The binder, an antibody Fv, covered a β-sheet face and adjoining loops of the small ribosomal subunit protein bS6 from Desulfitobacterium hafniense. This surface combined exposed aliphatic and aromatic side chains with acidic and basic ones. All structures and all changes in binding described here were computed, not measured.

Target sequence: MKAYEVLYVIRPDLDDEAVAATVDKLSEVVTNNGGADVAIDKWGKRRLAYEVNDYREGFYILMNFNGEARTAQEVERIMKISDAVVRFLTTKKED

Starting design: VH: QVQLKQSGPGLVQPSQSLSITCTVSGFSLTSYFIHWVRQSPGKGLEWLGVILLGGGTLYNTPFTSRLSINKDNSKSQVFFKMNSLQSNDTAIYYCARPGPYEVPIFEYWGQGTLVTVSA VL: DILLTQSPVILSVSPGERVSFSCRASQSYGDDLHWYQQRTNGSPRLLIKYASESLSGIPSRFSGSGSGTDFTLSINSVESEDIADYYCQQSDFALVTFGAGTKLELK

This is the structural model for those sequences.
Amino acid sequence: MKAYEVLYVIRPDLDDEAVAATVDKLSEVVTNNGGADVAIDKWGKRRLAYEVNDYREGFYILMNFNGEARTAQEVERIMKISDAVVRFLTTKKED
Amino acid sequence: QVQLKQSGPGLVQPSQSLSITCTVSGFSLTSYFIHWVRQSPGKGLEWLGVILLGGGTLYNTPFTSRLSINKDNSKSQVFFKMNSLQSNDTAIYYCARPGPYEVPIFEYWGQGTLVTVSA
Amino acid sequence: DILLTQSPVILSVSPGERVSFSCRASQSYGDDLHWYQQRTNGSPRLLIKYASESLSGIPSRFSGSGSGTDFTLSINSVESEDIADYYCQQSDFALVTFGAGTKLELK
């Protein structure tokens, strides 16, 4: 088990229900793939550092969890194929 | 009043480790990332890495195998460690605070820690 | 991978002259380009953010322009206190890149 911290950005043009569904889906991917202790911190809609696919803002989500490398890999795979996630950054904690 | 205060200067022997503590005040480490940047005569400013709110880290590729950043949010301290130093690691090392969240615009810098690696 | 190319390496000018610093990005990230001054023995100092946004406490002689891949920092009348190294900086999400810097010196 390692501690992971994932920052991801959801398209600004989704309604609250679609945003919540995306967050719930990614949290479920963690728990279904050997992860636990999911903590979600929603930052709200924020300006991107630069324009991505004509978007200058998005919904920022910080997700912390404990899991295995396969947990983090499956989360990344799902984010890559999601049409809701504009970008993401996966990090792991030291120790 | 935002402040980043770094531990003092160091003389390091080749192949040994460097440790710097950055103590912050005027803001919380639960609200801001902390980045590390060094400056050397040969390379100017060079980004080393970042530690996120919960302790997740990302390192510049050349440093991935020998850099370790940790923190203690309750003590307002960030701990920088780099292993296997050589003479070309002689530099001034800085901790810096970006804007809130992921936006890396560095308005606040530590005073710098001069690290000299003896030949 | 972001690559920032600053030119020239050294600028030598007389007090009162206008100077321009060039920074060229390998990819376009809109106006995500920031400028720093570093005097000898000092920490870097943010001068301009988002290509052209001025900051409180920075002399009005400093200005920035450009977007996309070509950016310019200007000092419209150089003073002796402006002797320093100047760096541009860009990011890709949390990954940060600095240019190699341009040294400003007075004749």
């Amino acid at each position: 088990m390692k501690a992971y911290e994932v920052l991801y950005v959801i398209r600004p043009d989704l309604d609250d229900e679609a945003v919540a569904a995306t967050v719930d889906k990614l949290s479920e991917v963690v728990t279904n793939n050997g992860g636990a202790d999911v903590a979600i911190d929603k930052w709200g809609k924020r300006r991107l550092a630069y324009e991505v696919n004509d978007y200058r803002e998005g919904f920022y989500i910080l997700m912390n969890f404990n899991g295995e490398a396969r947990t983090a890999q499956e989360v990344e795979r799902i984010m890559k194929i999601s049409d809701a996630v504009v970008r993401f950054l996966t990090t792991k904690k030291e120790d | 009043q935002v402040q980043l205060k770094q531990s003092g200067p160091g003389l390091v022997q080749p192949s040994q480790s460097l440790s710097i503590t950055c103590t912050v005040s005027g803001f919380s480490l639960t609200s801001y990332f902390i980045h590390w940047v060094r400056q050397s005569p040969g390379k100017g400013l060079e980004w080393l890495g970042v530690i996120l709110l919960g302790g997740g880290t990302l390192y510049n590729t050349p440093f991935t195998s020998r850099l370790s950043i940790n923190k203690d949010n309750s003590k307002s301290q960030v701990f920088f460690k780099m292993n296997s130093l050589q003479s070309n690691d002689t530099a001034i090392y800085y901790c810096a605070r970006p804007g809130p969240y992921e936006v890396p615009i560095f308005e606040y810098w530590g005073q710098g820690t001069l690290v000299t690696v003896s030949a | 991978d972001i690559l920032l190319t600053q030119s020239p390496v050294i600028l030598s000018v007389s007090p009162g002259e206008r100077v321009s610093f060039s920074c060229r990005a390998s990819q376009s990230y809109g106006d995500d380009l920031h400028w720093y001054q570093q005097r000898t023995n000092g920490s870097p100092r943010l001068l301009i953010k988002y290509a052209s946004e001025s900051l409180s406490g920075i002399p009005s002689r400093f200005s920035g322009s450009g977007s996309g891949t070509d950016f310019t920092l200007s000092i419209n009348s150089v003073e002796s206190e402006d002797i320093a190294d100047y760096y541009c900086q860009q990011s890709d999400f949390a990954l940060v890149t600095f240019g190699a810097g341009t040294k400003l010196e007075l004749k």

Binder residues are labelled HC (heavy chain) or LC (light chain) and numbered sequentially along each chain; unlabelled residues belong to the target. Initially, CDR-H2 lay against Glu5 and the strand leading to Glu94, CDR-H3 reached Trp43 and Arg46, and the light chain covered Arg47 to Tyr50 and a patch around Leu7. Each mutant was built from, and compared with, the reference, meaning the best design at that point.

## Mutant 1

The predicted binding outlook for HC G54Y with LC S91H was positive. In CDR-H2, HC Gly54 had offered only backbone hydrogen bonds to Glu5 and Lys93. Tyrosine kept both and added packing against Glu5 and Leu62, plausibly filling unused space. In CDR-L3, LC Ser91 had grazed Ala49 and Tyr50, whereas histidine made no persistent contact. Elsewhere, HC Leu52 gained Leu89, while LC Tyr29 and LC Asp92 lost contacts with Tyr50. Although their contributions could not be separated, both substitutions entered the reference.

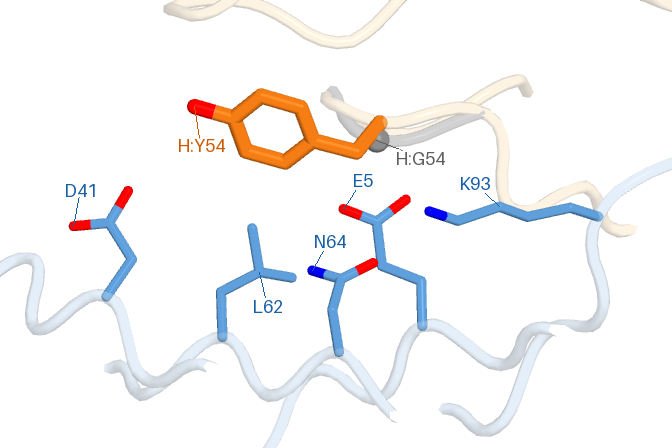
HC G54Y near Glu5, Leu62 and Lys93, with the old side chain in gray, the new one in orange and target residues in blue. Dashes in these pictures mark polar contacts in a single prediction; the discussion ignores those that don't recur across predictions.

## Mutant 2

The HC L52R, LC G30F variant looked, by prediction, like a far worse binder than the reference. No reliable binding mode emerged, so new contacts could not be assigned. HC Leu52 had packed against Glu5, Leu89 and Thr91, and arginine may have been too long and polar for that site, despite the nearby acid. LC Gly30, in CDR-L1, had only brushed Glu51.

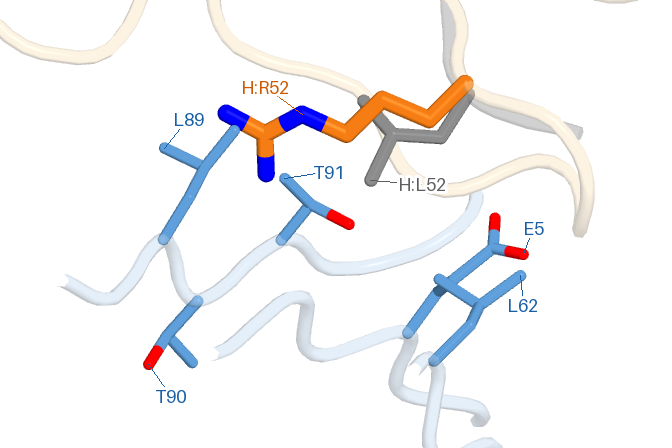
HC L52R near Glu5, Leu89 and Thr91, superimposed on the reference pose.

## Mutant 3

The computed effect of HC L52Y, LC Y50R and LC E53N on binding was strongly unfavorable, and the complex could not be modelled with confidence. Neither CDR-L2 residue had held a stable contact in the reference. Tyrosine may have forced a hydroxyl into the packing site of HC Leu52, although the light-chain substitutions also added positive charge to a chain that faced Arg47.

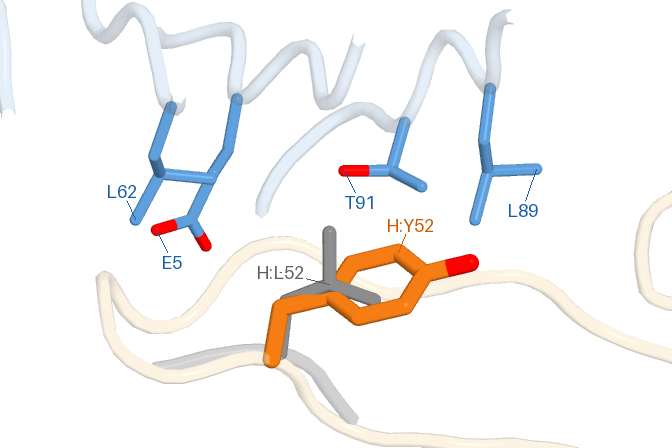
HC L52Y near Glu5, Leu62, Leu89 and Thr91, overlaid on the reference pose.

## Mutant 4

Combining HC L52Y, HC Y54Q and HC Y101D was predicted to impair binding severely, leaving the Fv without a dependable placement. Besides altering HC Leu52, this removed the rings that had packed against Glu5 and Leu62 (HC Tyr54) and against Arg46 and Arg47 (HC Tyr101, CDR-H3). Aspartate could in principle pair with arginine, but probably could not replace a broad aromatic surface.

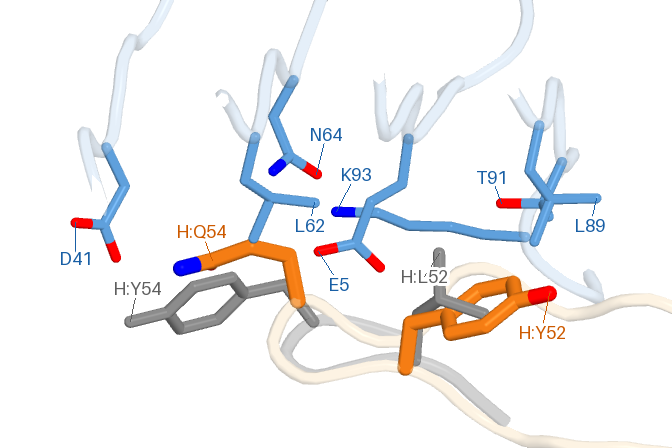
HC Y54Q and HC L52Y near Glu5, Leu62 and Thr91, placed on the reference pose.

## Mutant 5

For HC L53G, LC G30Y and LC D31V, the computed verdict was much worse binding, with no trustworthy pose. HC Leu53 had packed against Trp43 and Leu62, hydrophobic contacts that a glycine would be expected to forfeit. LC Gly30 and LC Asp31 had only skimmed Glu51 and Tyr50, respectively, though the added bulk and lost charge could have disturbed CDR-L1.

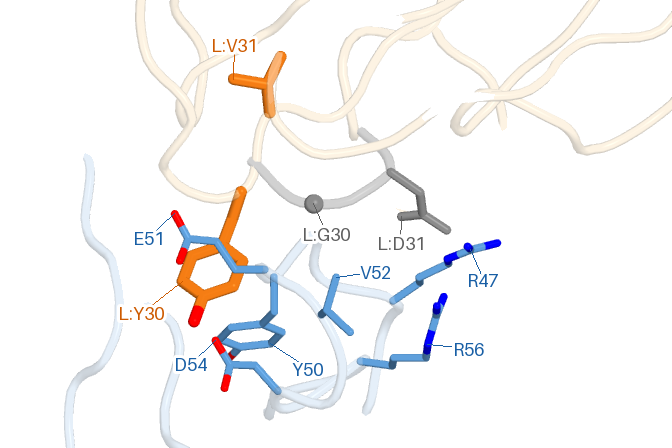
LC D31V and LC G30Y near Arg47, Tyr50 and Glu51, superimposed on the reference pose.

## Mutant 6

Against the reference, HC G55Y with LC G30Y lost heavily on predicted binding, and its orientation on the target was uncertain. HC Gly55 had hydrogen-bonded to Glu5 through its backbone. Glycine permits turn conformations that other residues disfavor, so tyrosine may have distorted this loop. However, an aromatic residue at LC position 30 had also been present in mutants 2 and 5 and remained a possible cause.

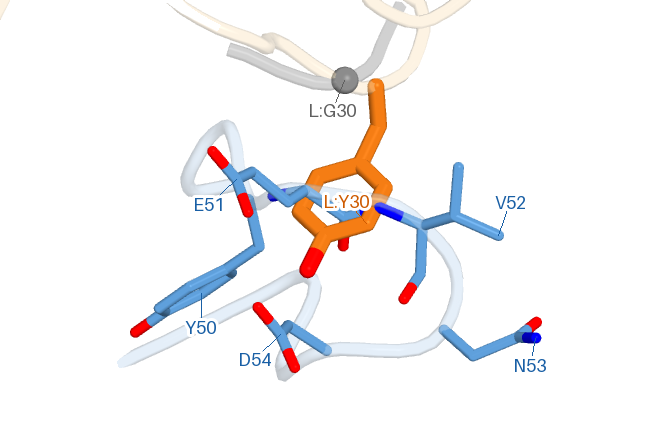
LC G30Y near Tyr50, Glu51 and Val52, overlaid on the reference pose.

## Mutant 7

The modelled outlook for HC G55D with LC F93Y was sharply negative, with no convincing complex. LC Phe93, in CDR-L3, had nestled among Leu7, Val9, Arg87, Phe88 and Leu89, a largely nonpolar patch where a hydroxyl might lack a partner. Aspartate in place of HC Gly55 would also have put a negative charge beside Glu5. Either could have accounted for the result.

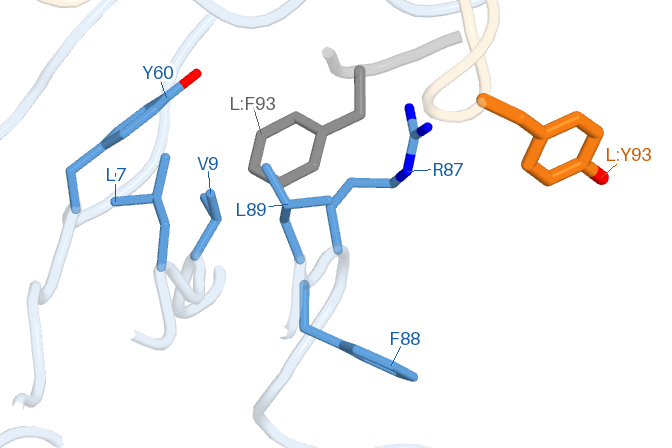
LC F93Y among Leu7, Val9, Arg87 and Leu89, placed on the reference pose.

## Mutant 8

The HC V103D, LC S28R variant appeared to bind far less well than the reference in the models, which gave no reliable pose. HC Val103, in CDR-H3, had made no lasting target contact, and LC Ser28, in CDR-L1, had merely grazed Glu51. The contacts therefore did not explain the loss.

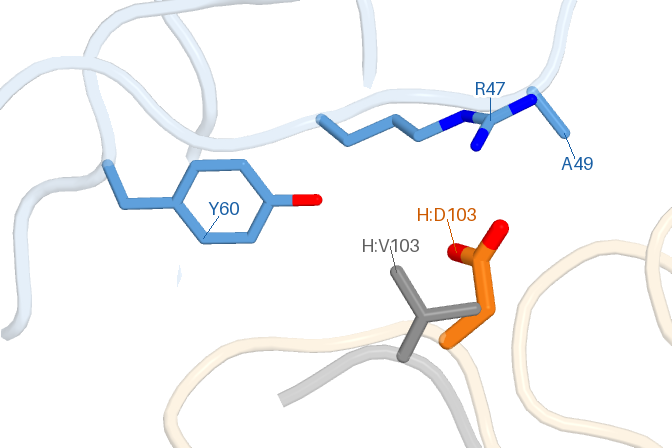
HC V103D near Arg47, Ala49 and Tyr60, superimposed on the reference pose.

## Mutant 9

The predicted effect of HC L52F, HC Y59K and LC D32N on binding was favorable. HC Phe52 retained the leucine's packing against Glu5 and Thr91, though not Leu89. HC Lys59 replaced the tyrosine's hydrogen bond and packing with a salt bridge to Glu94, a plausible benefit of matching charges. LC Asn32, in CDR-L1, packed against Ala49 as aspartate had.

Nearby, HC Leu53 gained a backbone hydrogen bond to Glu5, and HC Thr57 exchanged one hydrogen bond to Lys92 for contacts with Glu94. HC Tyr54 lost its bond to Lys93, and HC Phe33 its packing against Leu7. The three substitutions, none tested alone, were carried into the reference.

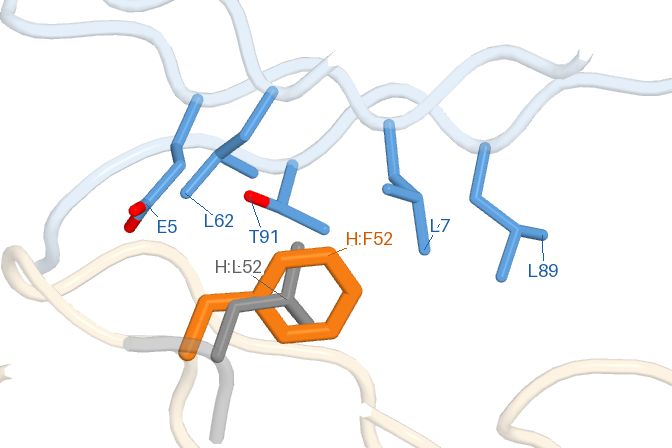
HC L52F near Glu5, Leu62, Leu89 and Thr91.

## Mutant 10

Introducing HC F33W and HC F52Y was expected to weaken binding greatly, and no confident arrangement was found. HC Phe33, in CDR-H1, had packed against Trp43, and HC Phe52 against Glu5 and Thr91. Both substitutions enlarged a ring already touching the target and added a polar group, suggesting crowding or an unsatisfied hydrogen-bond donor.

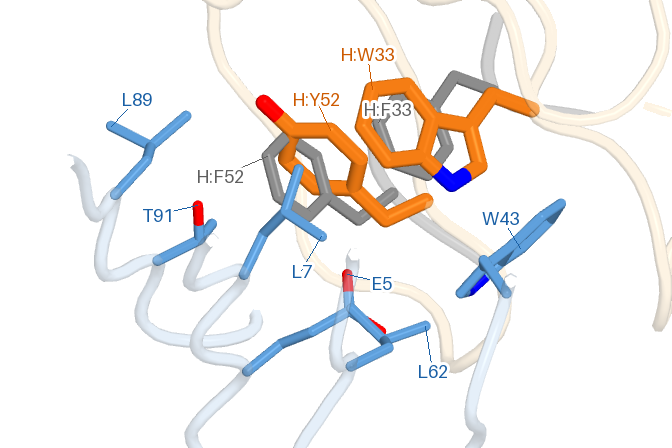
HC F52Y and HC F33W near Glu5, Trp43, Leu62 and Thr91.

## Mutant 11

HC G55N, LC Y50F and LC F93V together drew a prediction of much poorer binding, without a well-defined pose. Valine probably could not span the patch occupied by LC Phe93, which by then included Tyr60. Asparagine, although neutral, may still have disturbed the backbone bond from HC Gly55 to Glu5. LC Tyr50 had made no consistent contact.

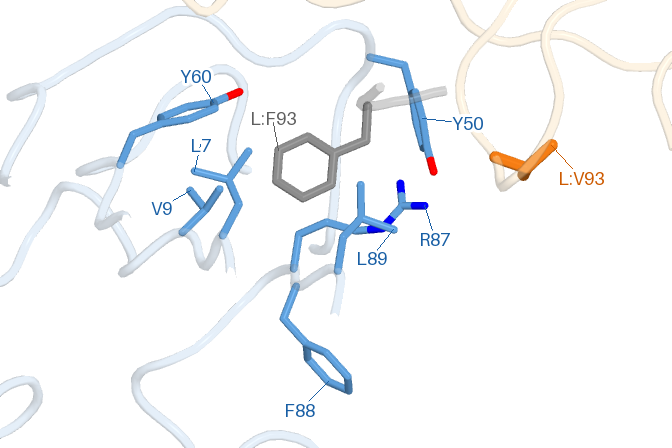
LC F93V among Leu7, Val9, Tyr60 and Leu89, overlaid on the reference pose.

## Mutant 12

Relative to the reference, HC Y101E with LC N32W fell far behind on computed binding and could not be positioned reliably. HC Tyr101 had packed against Trp43 and Arg46, and, as in mutant 4, an acid may have been a poor replacement for its ring. Tryptophan might equally have been too large where LC Asn32 met Ala49.

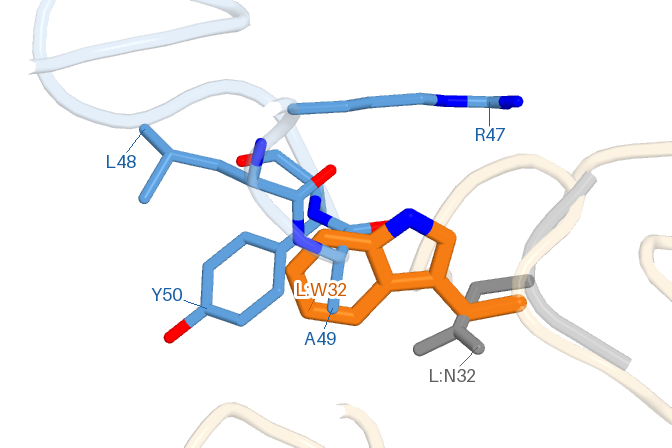
LC N32W near Arg47, Ala49 and Tyr50, placed on the reference pose.

## Mutant 13

The predicted outlook for HC F52Y with LC N32D was strongly negative, and the binding mode was unresolved. The LC substitution simply restored the aspartate that had packed against Ala49 in earlier references. Suspicion therefore fell on the hydroxyl added to HC Phe52 beside Glu5 and Thr91, particularly as mutants 3, 4 and 10 had shared this tyrosine, although it was never tested alone.

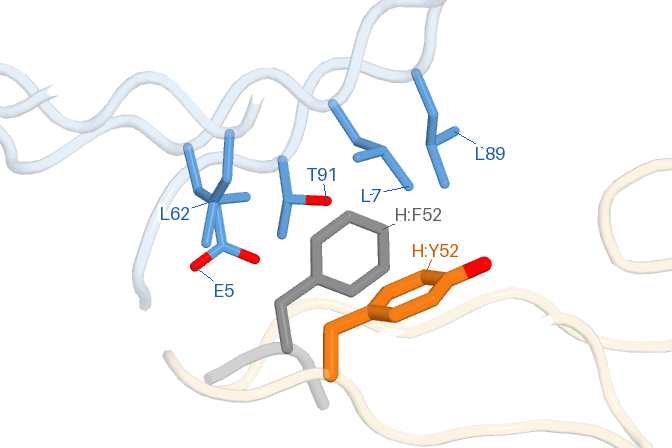
HC F52Y near Glu5, Leu7, Leu62 and Thr91.

## Mutant 14

The HC L58Y, HC P104N variant was modelled as a better binder than the reference. In CDR-H2, HC Leu58 had packed against Leu89 and Thr91, while tyrosine kept only Leu89. Neither proline nor asparagine at HC position 104 held a steady contact. Elsewhere, HC Phe33 and HC Phe52 gained packing against Leu62, HC Tyr101 gained a backbone hydrogen bond to Arg46, and HC Glu102 lost Leu7 and Tyr60. The benefit may thus have been indirect, perhaps through a reshaped CDR-H3. Both substitutions joined the reference.

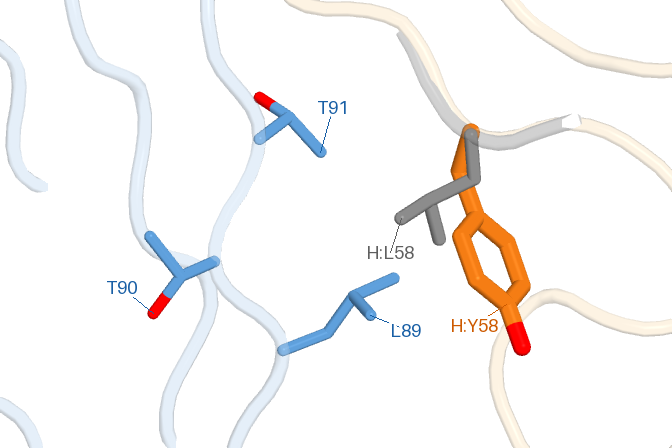
HC L58Y near Leu89, Thr90 and Thr91.

## Mutant 15

The computed effect of HC G56S with LC F93H on binding was highly unfavorable, and no credible pose was obtained. Serine may have strained the turn in which the HC Gly56 backbone bonded to Glu5. Histidine, smaller and more polar than LC Phe93, probably suited the Leu7, Val9 and Leu89 patch poorly.

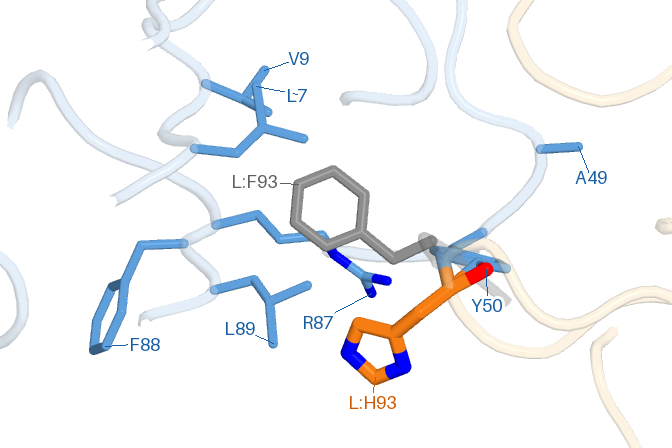
LC F93H among Leu7, Val9, Arg87 and Leu89, superimposed on the reference pose.

## Final design and target preferences

Mutant 14 was the best design overall, with a confidently modelled interface and far better predicted binding than the start. It carried HC L52F, G54Y, L58Y, Y59K and P104N, together with LC D32N and S91H.

Final sequence: VH: QVQLKQSGPGLVQPSQSLSITCTVSGFSLTSYFIHWVRQSPGKGLEWLGVIFLYGGTYKNTPFTSRLSINKDNSKSQVFFKMNSLQSNDTAIYYCARPGPYEVNIFEYWGQGTLVTVSA VL: DILLTQSPVILSVSPGERVSFSCRASQSYGDNLHWYQQRTNGSPRLLIKYASESLSGIPSRFSGSGSGTDFTLSINSVESEDIADYYCQQHDFALVTFGAGTKLELK

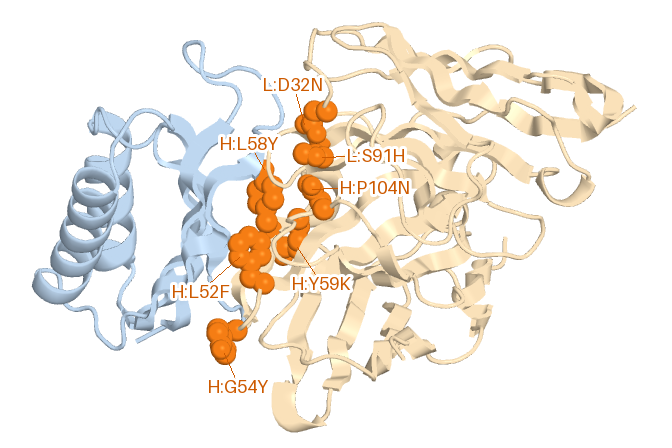
The final complex, with the target in pale blue, the binder in pale orange and side chains differing from the start as orange spheres.

The predictions favored a CDR-H2 that held Glu5 through backbone hydrogen bonds from HC positions 53 to 56, with glycine at the last two, and paired HC Thr57 with the Lys92 backbone. Around it, they favored hydrophobic HC Phe33, HC Phe52 and HC Leu53 against Leu62, tyrosines at HC positions 54, 58 and 101 against Glu5, Leu89 and Trp43, and HC Lys59 opposite Glu94. On the other side, LC Phe93 filled the patch around Leu7 and Val9, LC Asp31 and LC Glu53 paired with Arg47, and LC Asp92 paired with Arg87.

Because every mutant combined substitutions, the features to avoid were inferred from recurring patterns. The predictions disfavored tyrosine or arginine at HC position 52, replacement of HC Gly55, HC Gly56 or LC Phe93, acids at HC position 101, and aromatic residues at LC position 30.